# A nanobody against Mucispirillum UPF0235 protein N508_001704

A lysine, next to last in the chain, stands on a helix at the site this nanobody is designed to cover. The target is UPF0235 protein N508_001704 from Mucispirillum, and the sequence shown may be one domain of it.

Target sequence: MKIKVYIQPNSKKSGYAGLYDGLPKIKITAPPVDGAANSEIIKIFSKLLNIPKSDVTISSGHVSRLKILDINTDKSCEEIITILEKF

Starting nanobody: QVQLQESGGGLVQAGGSLRLSCAASGIISDLLFMAWYRQTPGKQRERIAIILSSGRISYVDSVKGRFTISRDDAKNTMYLQMNSLIPEDTAVYYCNLQDLEGMRVQQFWGRGTQVTVSS

A model of the two together, with the target as the first chain:
Amino acid sequence: MKIKVYIQPNSKKSGYAGLYDGLPKIKITAPPVDGAANSEIIKIFSKLLNIPKSDVTISSGHVSRLKILDINTDKSCEEIITILEKF
Amino acid sequence: QVQLQESGGGLVQAGGSLRLSCAASGIISDLLFMAWYRQTPGKQRERIAIILSSGRISYVDSVKGRFTISRDDAKNTMYLQMNSLIPEDTAVYYCNLQDLEGMRVQQFWGRGTQVTVSS
């Protein structure tokens, strides 16, 4: 499944921050350099969903705050958002 | 550890009704959702109804208008009201609970209850 998210790097704490232009907004602590933000996003989703990191890939937006994730899961987008809202 | 116990299955004539219950016991940290699955021999489990912690409910098309999922938060119990049953509804019905513990999704299954719909 694919989900589009808005990423805010350089935050004091990682967490869900509501919607940005209708997209889930996720704060992360990593800086937006050298793939650090992308690595943190993959780790967050891998841990939250209890799936291997290889099952979470960034299919679009590697250098953008707007990212499309390709997630190998049977969960719907609505279920993923339900989980994120508790993050 | 969460434990799930289904009840309410059995034999019923086509057009009849059954009400399934799923009682959850143990420590639930942060409930994400509960769901009903069913499985016929030789097939994968199919999720047929889900209730999210927000209260939002979804069904697969084959049960819409016939089945109603609900939850009693005070009892940690989920229900499935099954009306207008048809032989194709014959399956083992499983309760599923997903909980967020330590910022990680944990999944729990009941043992299942048999529903048999005779023509």

All structures and binding outcomes here come from computation, not measurement. Residues are numbered sequentially along each chain, with no antibody numbering scheme. The lysine is the target's Lys86, which shares its helical stretch with Glu78, Glu79, Thr82, Ile83 and Glu85. The site also takes in the target's helical Lys47 and Leu48 and its loop residues Asn50, Lys75 and Ser76.

Every edit is to the binder. Each mutant is made from the best design so far, called the reference, and is compared with it.

## The three binding loops

Problem: What does V105P do in CDR3?

Solution: The mutant is a far poorer predicted binder, with no reliable placement on the target. The binder's Val105 makes a backbone-to-backbone hydrogen bond with the target's Leu48, bonds through its backbone to Asn50, and packs against Leu49 and Ile83. Proline has no amide hydrogen to donate and restricts the backbone, so it probably disrupts this pairing.

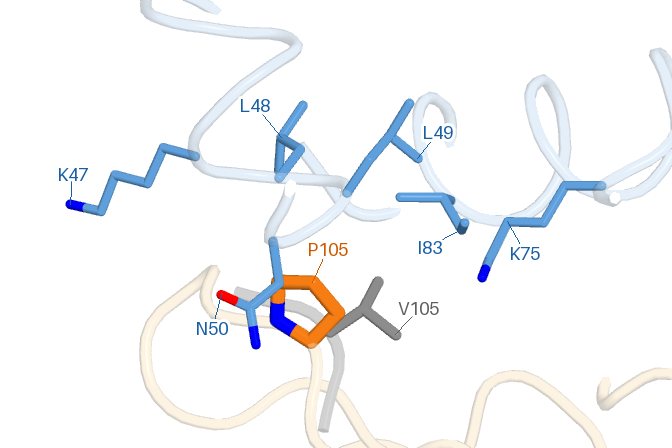
V105P, laid onto the earlier design's pose near target Leu48, Asn50 and Ile83, with the old side chain gray, the new one orange and target residues blue. Here and below, any dashes link polar atoms that lie close in one sampled model; only those that persist from model to model count as bonds in the text.

Problem: How does I50K+R104E, spanning CDR2 and CDR3, fare?

Solution: It ranks far lower, and its docking is uncertain. In the reference, binder Ile50 rests against target Glu79, while binder Arg104 lies on the target's Lys47 and Asn50 and hydrogen-bonds to the latter. Both edits alter charge at a packed position. A lysine near a glutamate may look attractive, but this pair cannot show what either edit does alone.

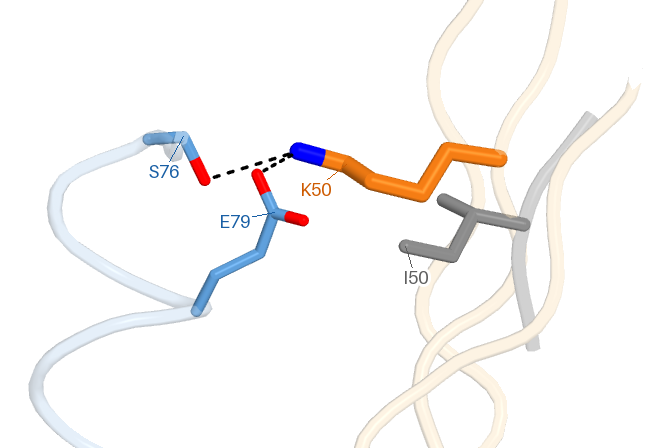
I50K beside target Ser76 and Glu79.

Problem: What comes of S53Q+R56Y in CDR2?

Solution: By the score, the mutant is greatly inferior, and no trustworthy complex emerges. Binder Ser53 only grazes the target's Thr82 and Lys86, whereas binder Arg56 packs against Glu78 and forms a salt bridge with it. Tyrosine cannot supply that positive charge, a plausible cost, though the glutamine may also contribute.

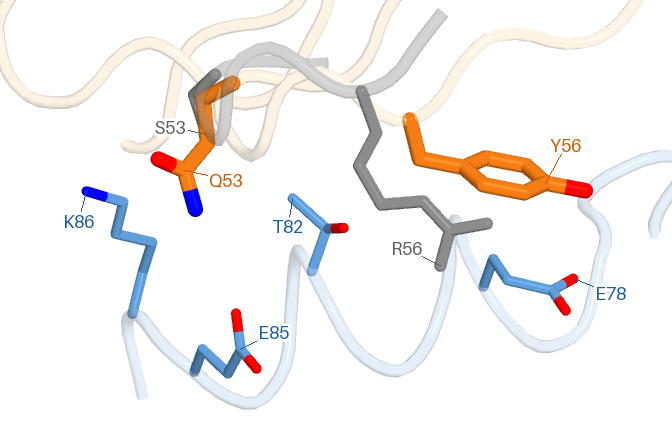
S53Q+R56Y with target Glu78, Thr82, Glu85 and Lys86.

Problem: Where does L32M+L52G, in CDR1 and CDR2, rank?

Solution: It ranks far below the reference and has no dependable pose. Binder Leu32 covers the target's Ile83 and Lys86, and binder Leu52 leans on Glu78. Methionine swaps a branched side chain for a more flexible one, and glycine removes the side chain altogether. Either could loosen the fit against the helix.

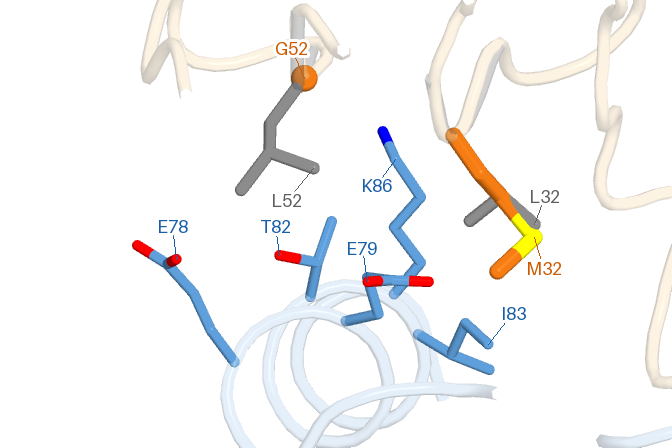
L32M+L52G, overlaid on the earlier pose beside target Glu78, Ile83 and Lys86.

Problem: What happens with D30Y+L52Y in the same two loops?

Solution: Predicted binding is much poorer, and the model cannot settle on a placement. Binder Asp30 lies against target Lys86 and pairs with its charge, which tyrosine cannot do. The other tyrosine puts a broad ring where binder Leu52 meets target Glu78. Lost charge, crowding or both could be responsible.

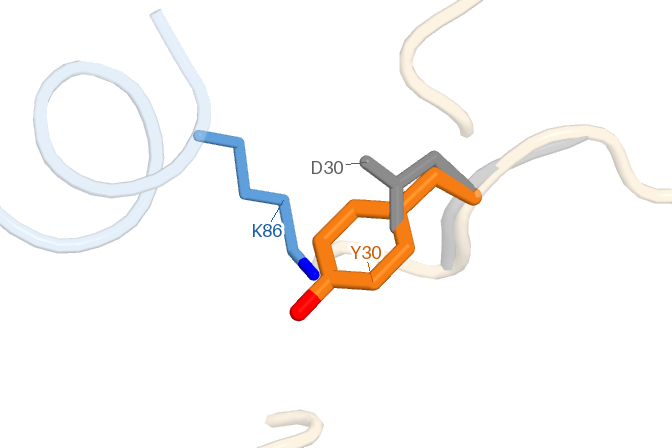
D30Y, superimposed on the earlier pose next to target Lys86.

Problem: How does L31I+L100S, in CDR1 and CDR3, compare?

Solution: This mutant is far inferior by the score, with no credible docked structure. Binder Leu31 hardly reaches target Lys86, but binder Leu100 packs against it. A lysine's long hydrocarbon stem suits a nonpolar neighbour, so the small, polar serine is the likelier culprit, although neither edit is tested separately.

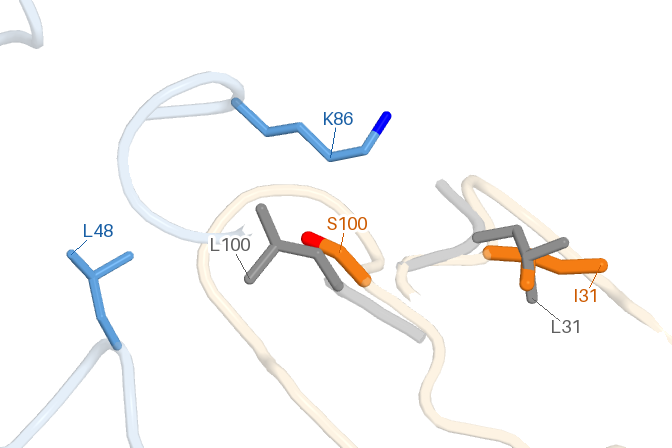
L100S+L31I, laid onto the earlier pose with target Leu48 and Lys86.

## CDR2 opposite Thr82

Problem: What is the effect of S53G?

Solution: The mutant ranks much lower and cannot be placed with confidence. Binder Ser53 has only glancing contact with the target's Thr82 and Lys86, so lost contacts hardly explain the drop. Glycine may make the loop too flexible.

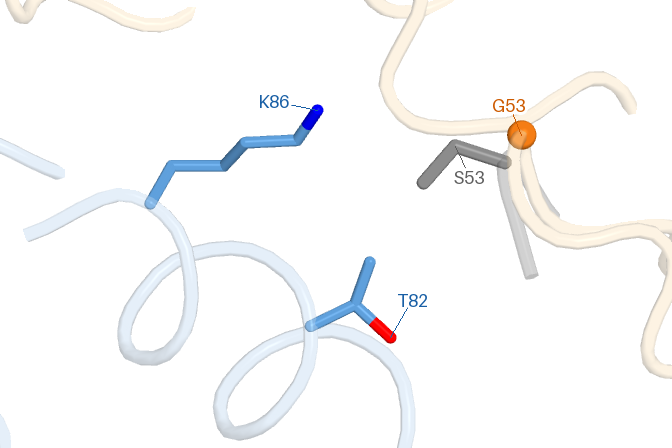
S53G near target Thr82 and Lys86.

Problem: What is the effect of S53Y?

Solution: This is a better predicted binder, and it becomes the reference. Binder Tyr53 packs against the target's Thr82 and Lys86 and hydrogen-bonds to Glu85. The ring appears to cover helix surface that serine scarcely reaches, while carrying a hydroxyl out to the glutamate. The gain comes even though binder Arg56 stops packing against target Glu78.

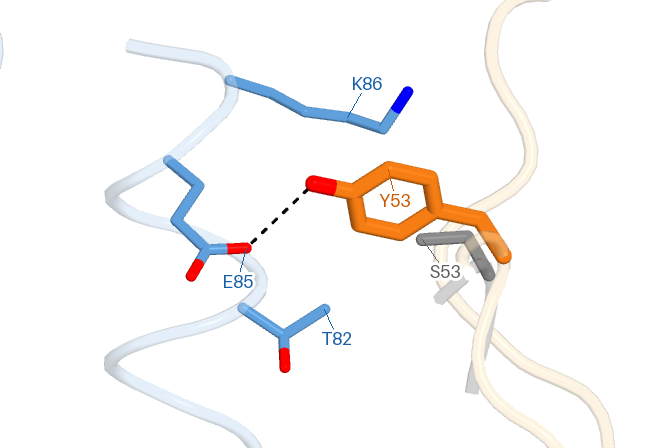
S53Y with target Thr82, Glu85 and Lys86.

## CDR3 and its partners

Problem: How does R56K+M103G, in CDR2 and CDR3, perform?

Solution: It is superior by the score, so both edits are carried forward. Binder Lys56 keeps the salt bridge that arginine makes with target Glu78. Binder Gly103 gives up methionine's packing on target Phe87 and merely brushes Lys47 and Leu48. The contacts offer no clear reason for a gain. Glycine might let CDR3 bend more comfortably, but the credit belongs to the pair.

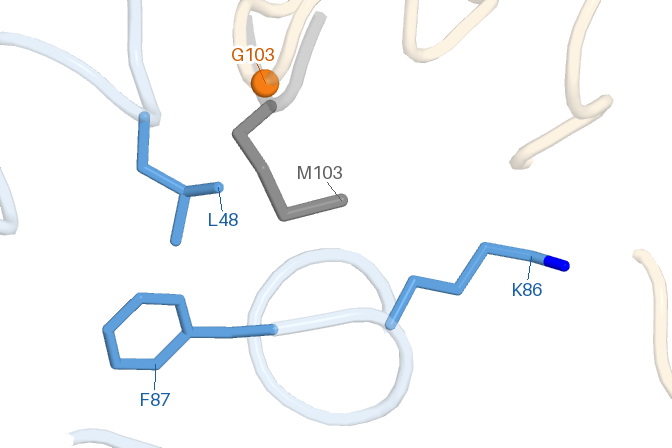
M103G near target Leu48, Lys86 and Phe87.

Problem: What does L31W+G103F, in CDR1 and CDR3, do?

Solution: The mutant falls far lower in rank. Binder Trp31, like leucine, scarcely meets target Lys86. Binder Phe103 restores packing on target Phe87, and binder Lys56 now packs against Glu78. However, hydrogen bonds disappear between binder Ser58 and target Glu78, and between the backbone of binder Val105 and target Asn50. The added bulk may shift the loops at the expense of these bonds.

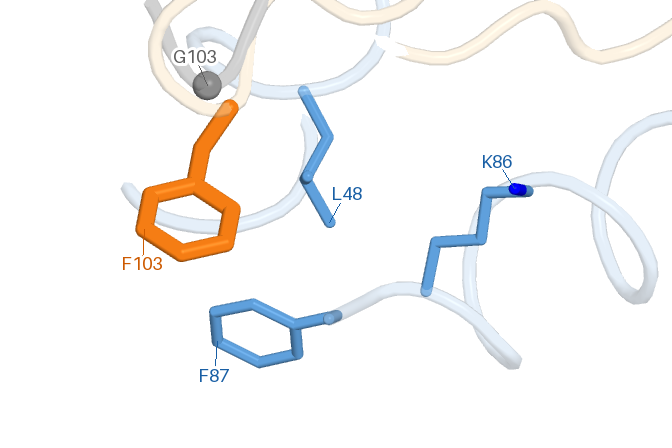
G103F near target Leu48, Lys86 and Phe87.

Problem: How does V105L fare in CDR3?

Solution: It is a poorer predicted binder. Binder Leu105 keeps the backbone bonds to the target's Leu48 and Asn50, but packs against Leu49, whereas valine in this reference packs against Ile83. Elsewhere, binder Ser58 loses its bond to target Glu78 as binder Lys56 settles against that residue. Valine's compact shape seems to suit the spot, and an intact backbone pairing is not enough.

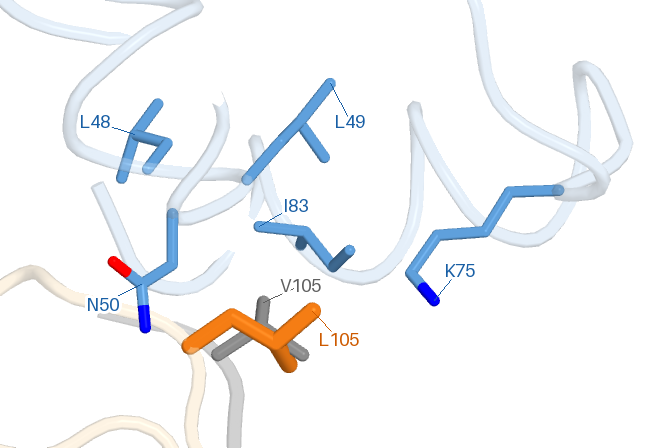
V105L among target Leu48, Leu49, Asn50 and Ile83.

## CDR2 opposite Glu85

Problem: What follows from the reversion Y53S?

Solution: The mutant is inferior by the score. Binder Ser53 again just skims the target's Thr82 and Lys86, and the bond to Glu85 is gone. Here too, binder Lys56 gains packing on target Glu78 while binder Ser58 loses its bond there. Tyrosine's advantage thus holds after the edits at binder positions 56 and 103.

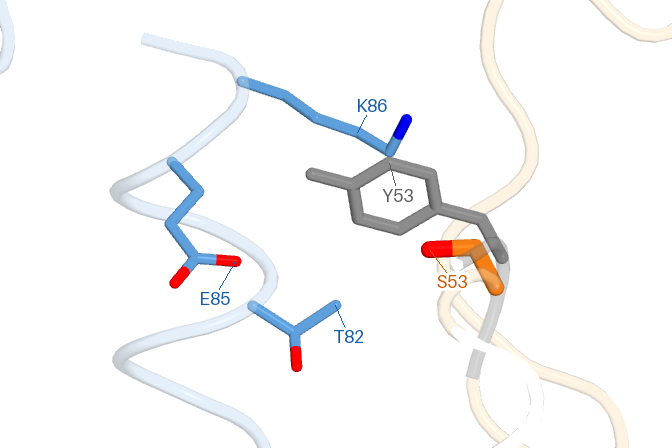
Y53S with target Thr82, Glu85 and Lys86.

Problem: What follows from Y53F?

Solution: It ranks far lower. Binder Phe53 still packs against the target's Thr82 and Lys86, and the backbone of binder Leu31 gains a bond to Lys86, but the hydrogen bond to Glu85 is lost. Serine also lacks that bond and costs less, so its absence cannot be the whole explanation. A wholly nonpolar ring beside charged residues may carry its own penalty.

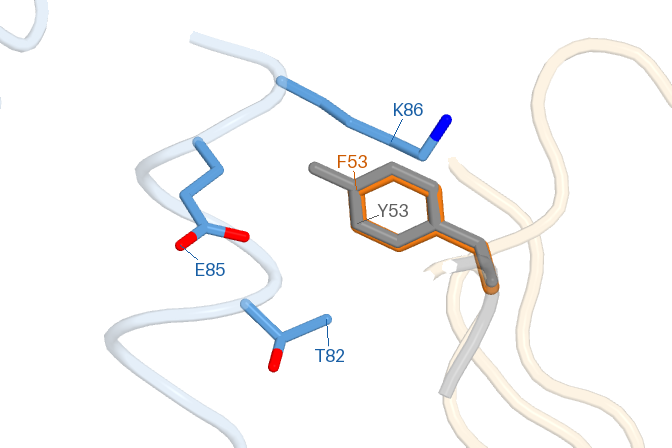
Y53F with target Thr82, Glu85 and Lys86.

## Across the helix face and out to Lys47

Problem: What does L32D do in CDR1?

Solution: Predicted binding is poorer, and the nanobody adopts a different pose. Binder Leu32 packs against the target's Ile83 and Lys86. Asp32 instead lies against the target's Pro52 and Lys53, hydrogen-bonding to the backbone of Lys53 and Ser54 and to the Ser54 side chain. A carboxylate is probably unwelcome against Ile83, even with a lysine nearby. The new bonds belong to another arrangement and do not strengthen the original one.

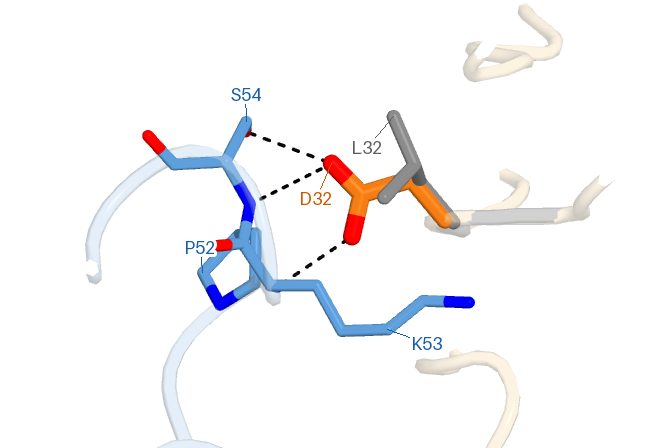
L32D, with the old binder laid onto the new pose beside target Pro52, Lys53 and Ser54.

Problem: How does S58T+G103A, in CDR2 and CDR3, compare?

Solution: The score puts it far below the reference. Binder Ser58 hydrogen-bonds to target Glu78, which Thr58 only grazes. Binder Ala103 is as lightly engaged with the target's Lys47 and Leu48 as glycine, yet binder Val105 loses its backbone bond to target Asn50. Each edit adds just a methyl group, suggesting that at least one position has little tolerance for a change in shape.

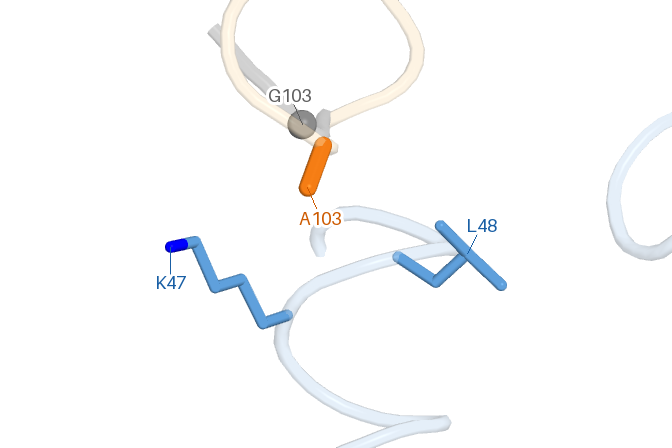
G103A near target Lys47 and Leu48.

Problem: What comes of F33M+L52V in CDR1 and CDR2?

Solution: The mutant ranks higher and takes over as the reference. Binder Phe33 packs against target Glu79, while Met33 reaches Thr82 and Ile83 as well. Binder Val52 rests on target Thr82, where leucine rests on Glu78. The binder's Arg47 also gains packing on target Glu79, and its Gln98 gains a hydrogen bond to it. A flexible chain and a shorter neighbour plausibly fit the helix more closely, though their shares cannot be separated.

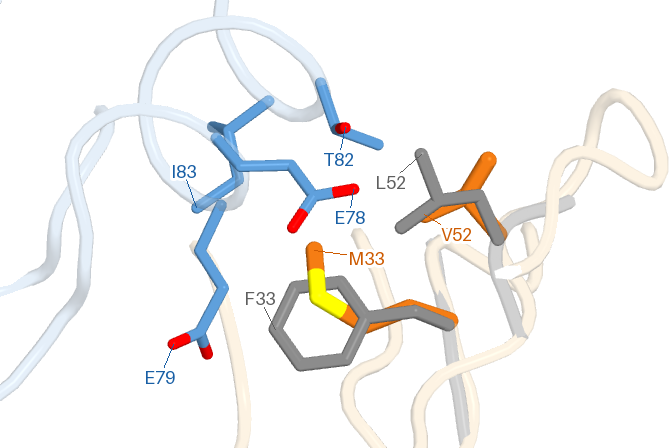
F33M+L52V against target Glu78, Glu79, Thr82 and Ile83.

Problem: Where does L32Q+K56H, in the same loops, rank?

Solution: It ranks far lower, without a convincing pose. Glutamine brings a polar amide to where binder Leu32 covers the target's Ile83 and Lys86. Binder Lys56 has only slight contact with target Glu78 in this reference, so the change at position 32 is the stronger suspect. That would agree with L32D, but histidine is not ruled out.

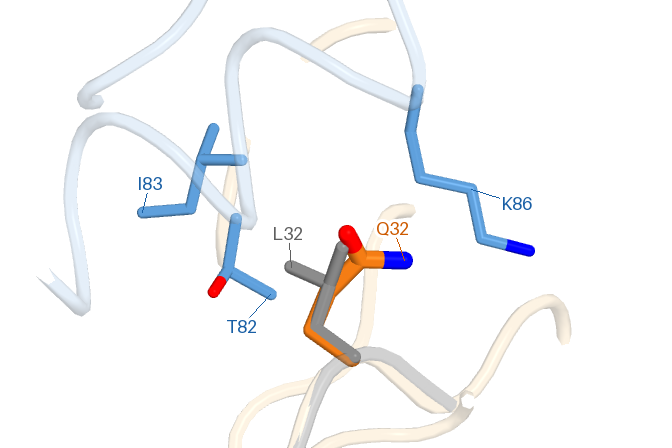
L32Q, overlaid on the earlier pose near target Thr82, Ile83 and Lys86.

Problem: What does G103S do in CDR3?

Solution: The mutant is a poorer predicted binder. Binder Ser103, like glycine, only brushes the target's Lys47 and Leu48, but neighbouring Arg104 loses its hydrogen bond to the backbone of target Lys47. This single edit supports the inference that glycine helps by allowing a loop shape that positions its neighbours.

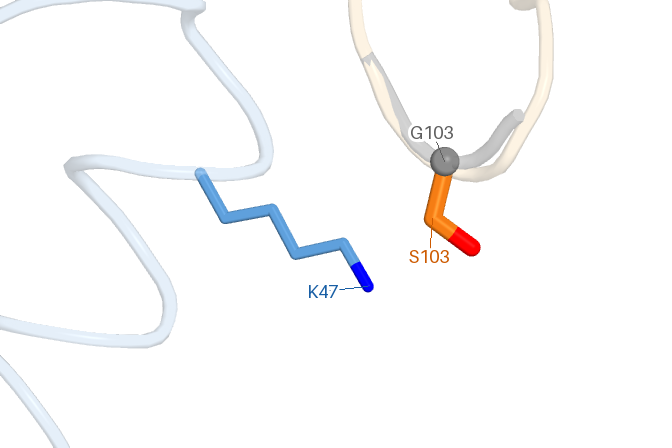
G103S beside target Lys47.

## The whole interface

The best design carries F33M+L52V+S53Y+R56K+M103G. It ranks far higher than the starting nanobody, and its interface is predicted with confidence.

Final nanobody: QVQLQESGGGLVQAGGSLRLSCAASGIISDLLMMAWYRQTPGKQRERIAIIVYSGKISYVDSVKGRFTISRDDAKNTMYLQMNSLIPEDTAVYYCNLQDLEGGRVQQFWGRGTQVTVSS

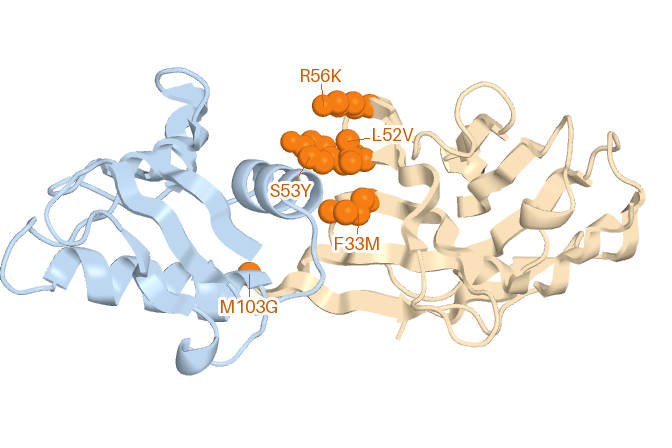
The final complex, with the target pale blue, the binder pale orange and side chains that differ from the start as orange spheres.

The predictions favor a binder that covers the target's last helix with nonpolar side chains and meets its charges with polar ones. Around target Lys86, binder Asp30 supplies the opposite charge while Leu32 and Leu100 provide packing. Binder Tyr53 offers both a ring for the target's Thr82 and Lys86 and a hydroxyl for Glu85. Binder Met33 and Val52, favored as a pair, add cover over Thr82, with methionine extending to Glu79 and Ile83.

At the target's acidic Glu78 and Glu79, the favored design places positive charge and hydrogen-bond donors. The binder's framework Arg47 forms salt bridges with both and bonds to target Ser76. Binder Ser58 bonds to Glu78, and binder Gln98 to Glu79 and Lys75. In CDR3, the predictions favor glycine at 103, with Arg104 lying along the target's Lys47 and Asn50. They also favor a compact valine at 105, which packs against target Ile83 while its backbone bonds to Leu48 and Asn50.

The edits to avoid, by these predictions, are proline or leucine at binder position 105, aspartate at 32, serine at 103, and glycine, serine or phenylalanine in place of Tyr53. Removing the charge at 30, shrinking Leu100 and putting bulk at 103 also look risky, though each is seen only alongside another edit.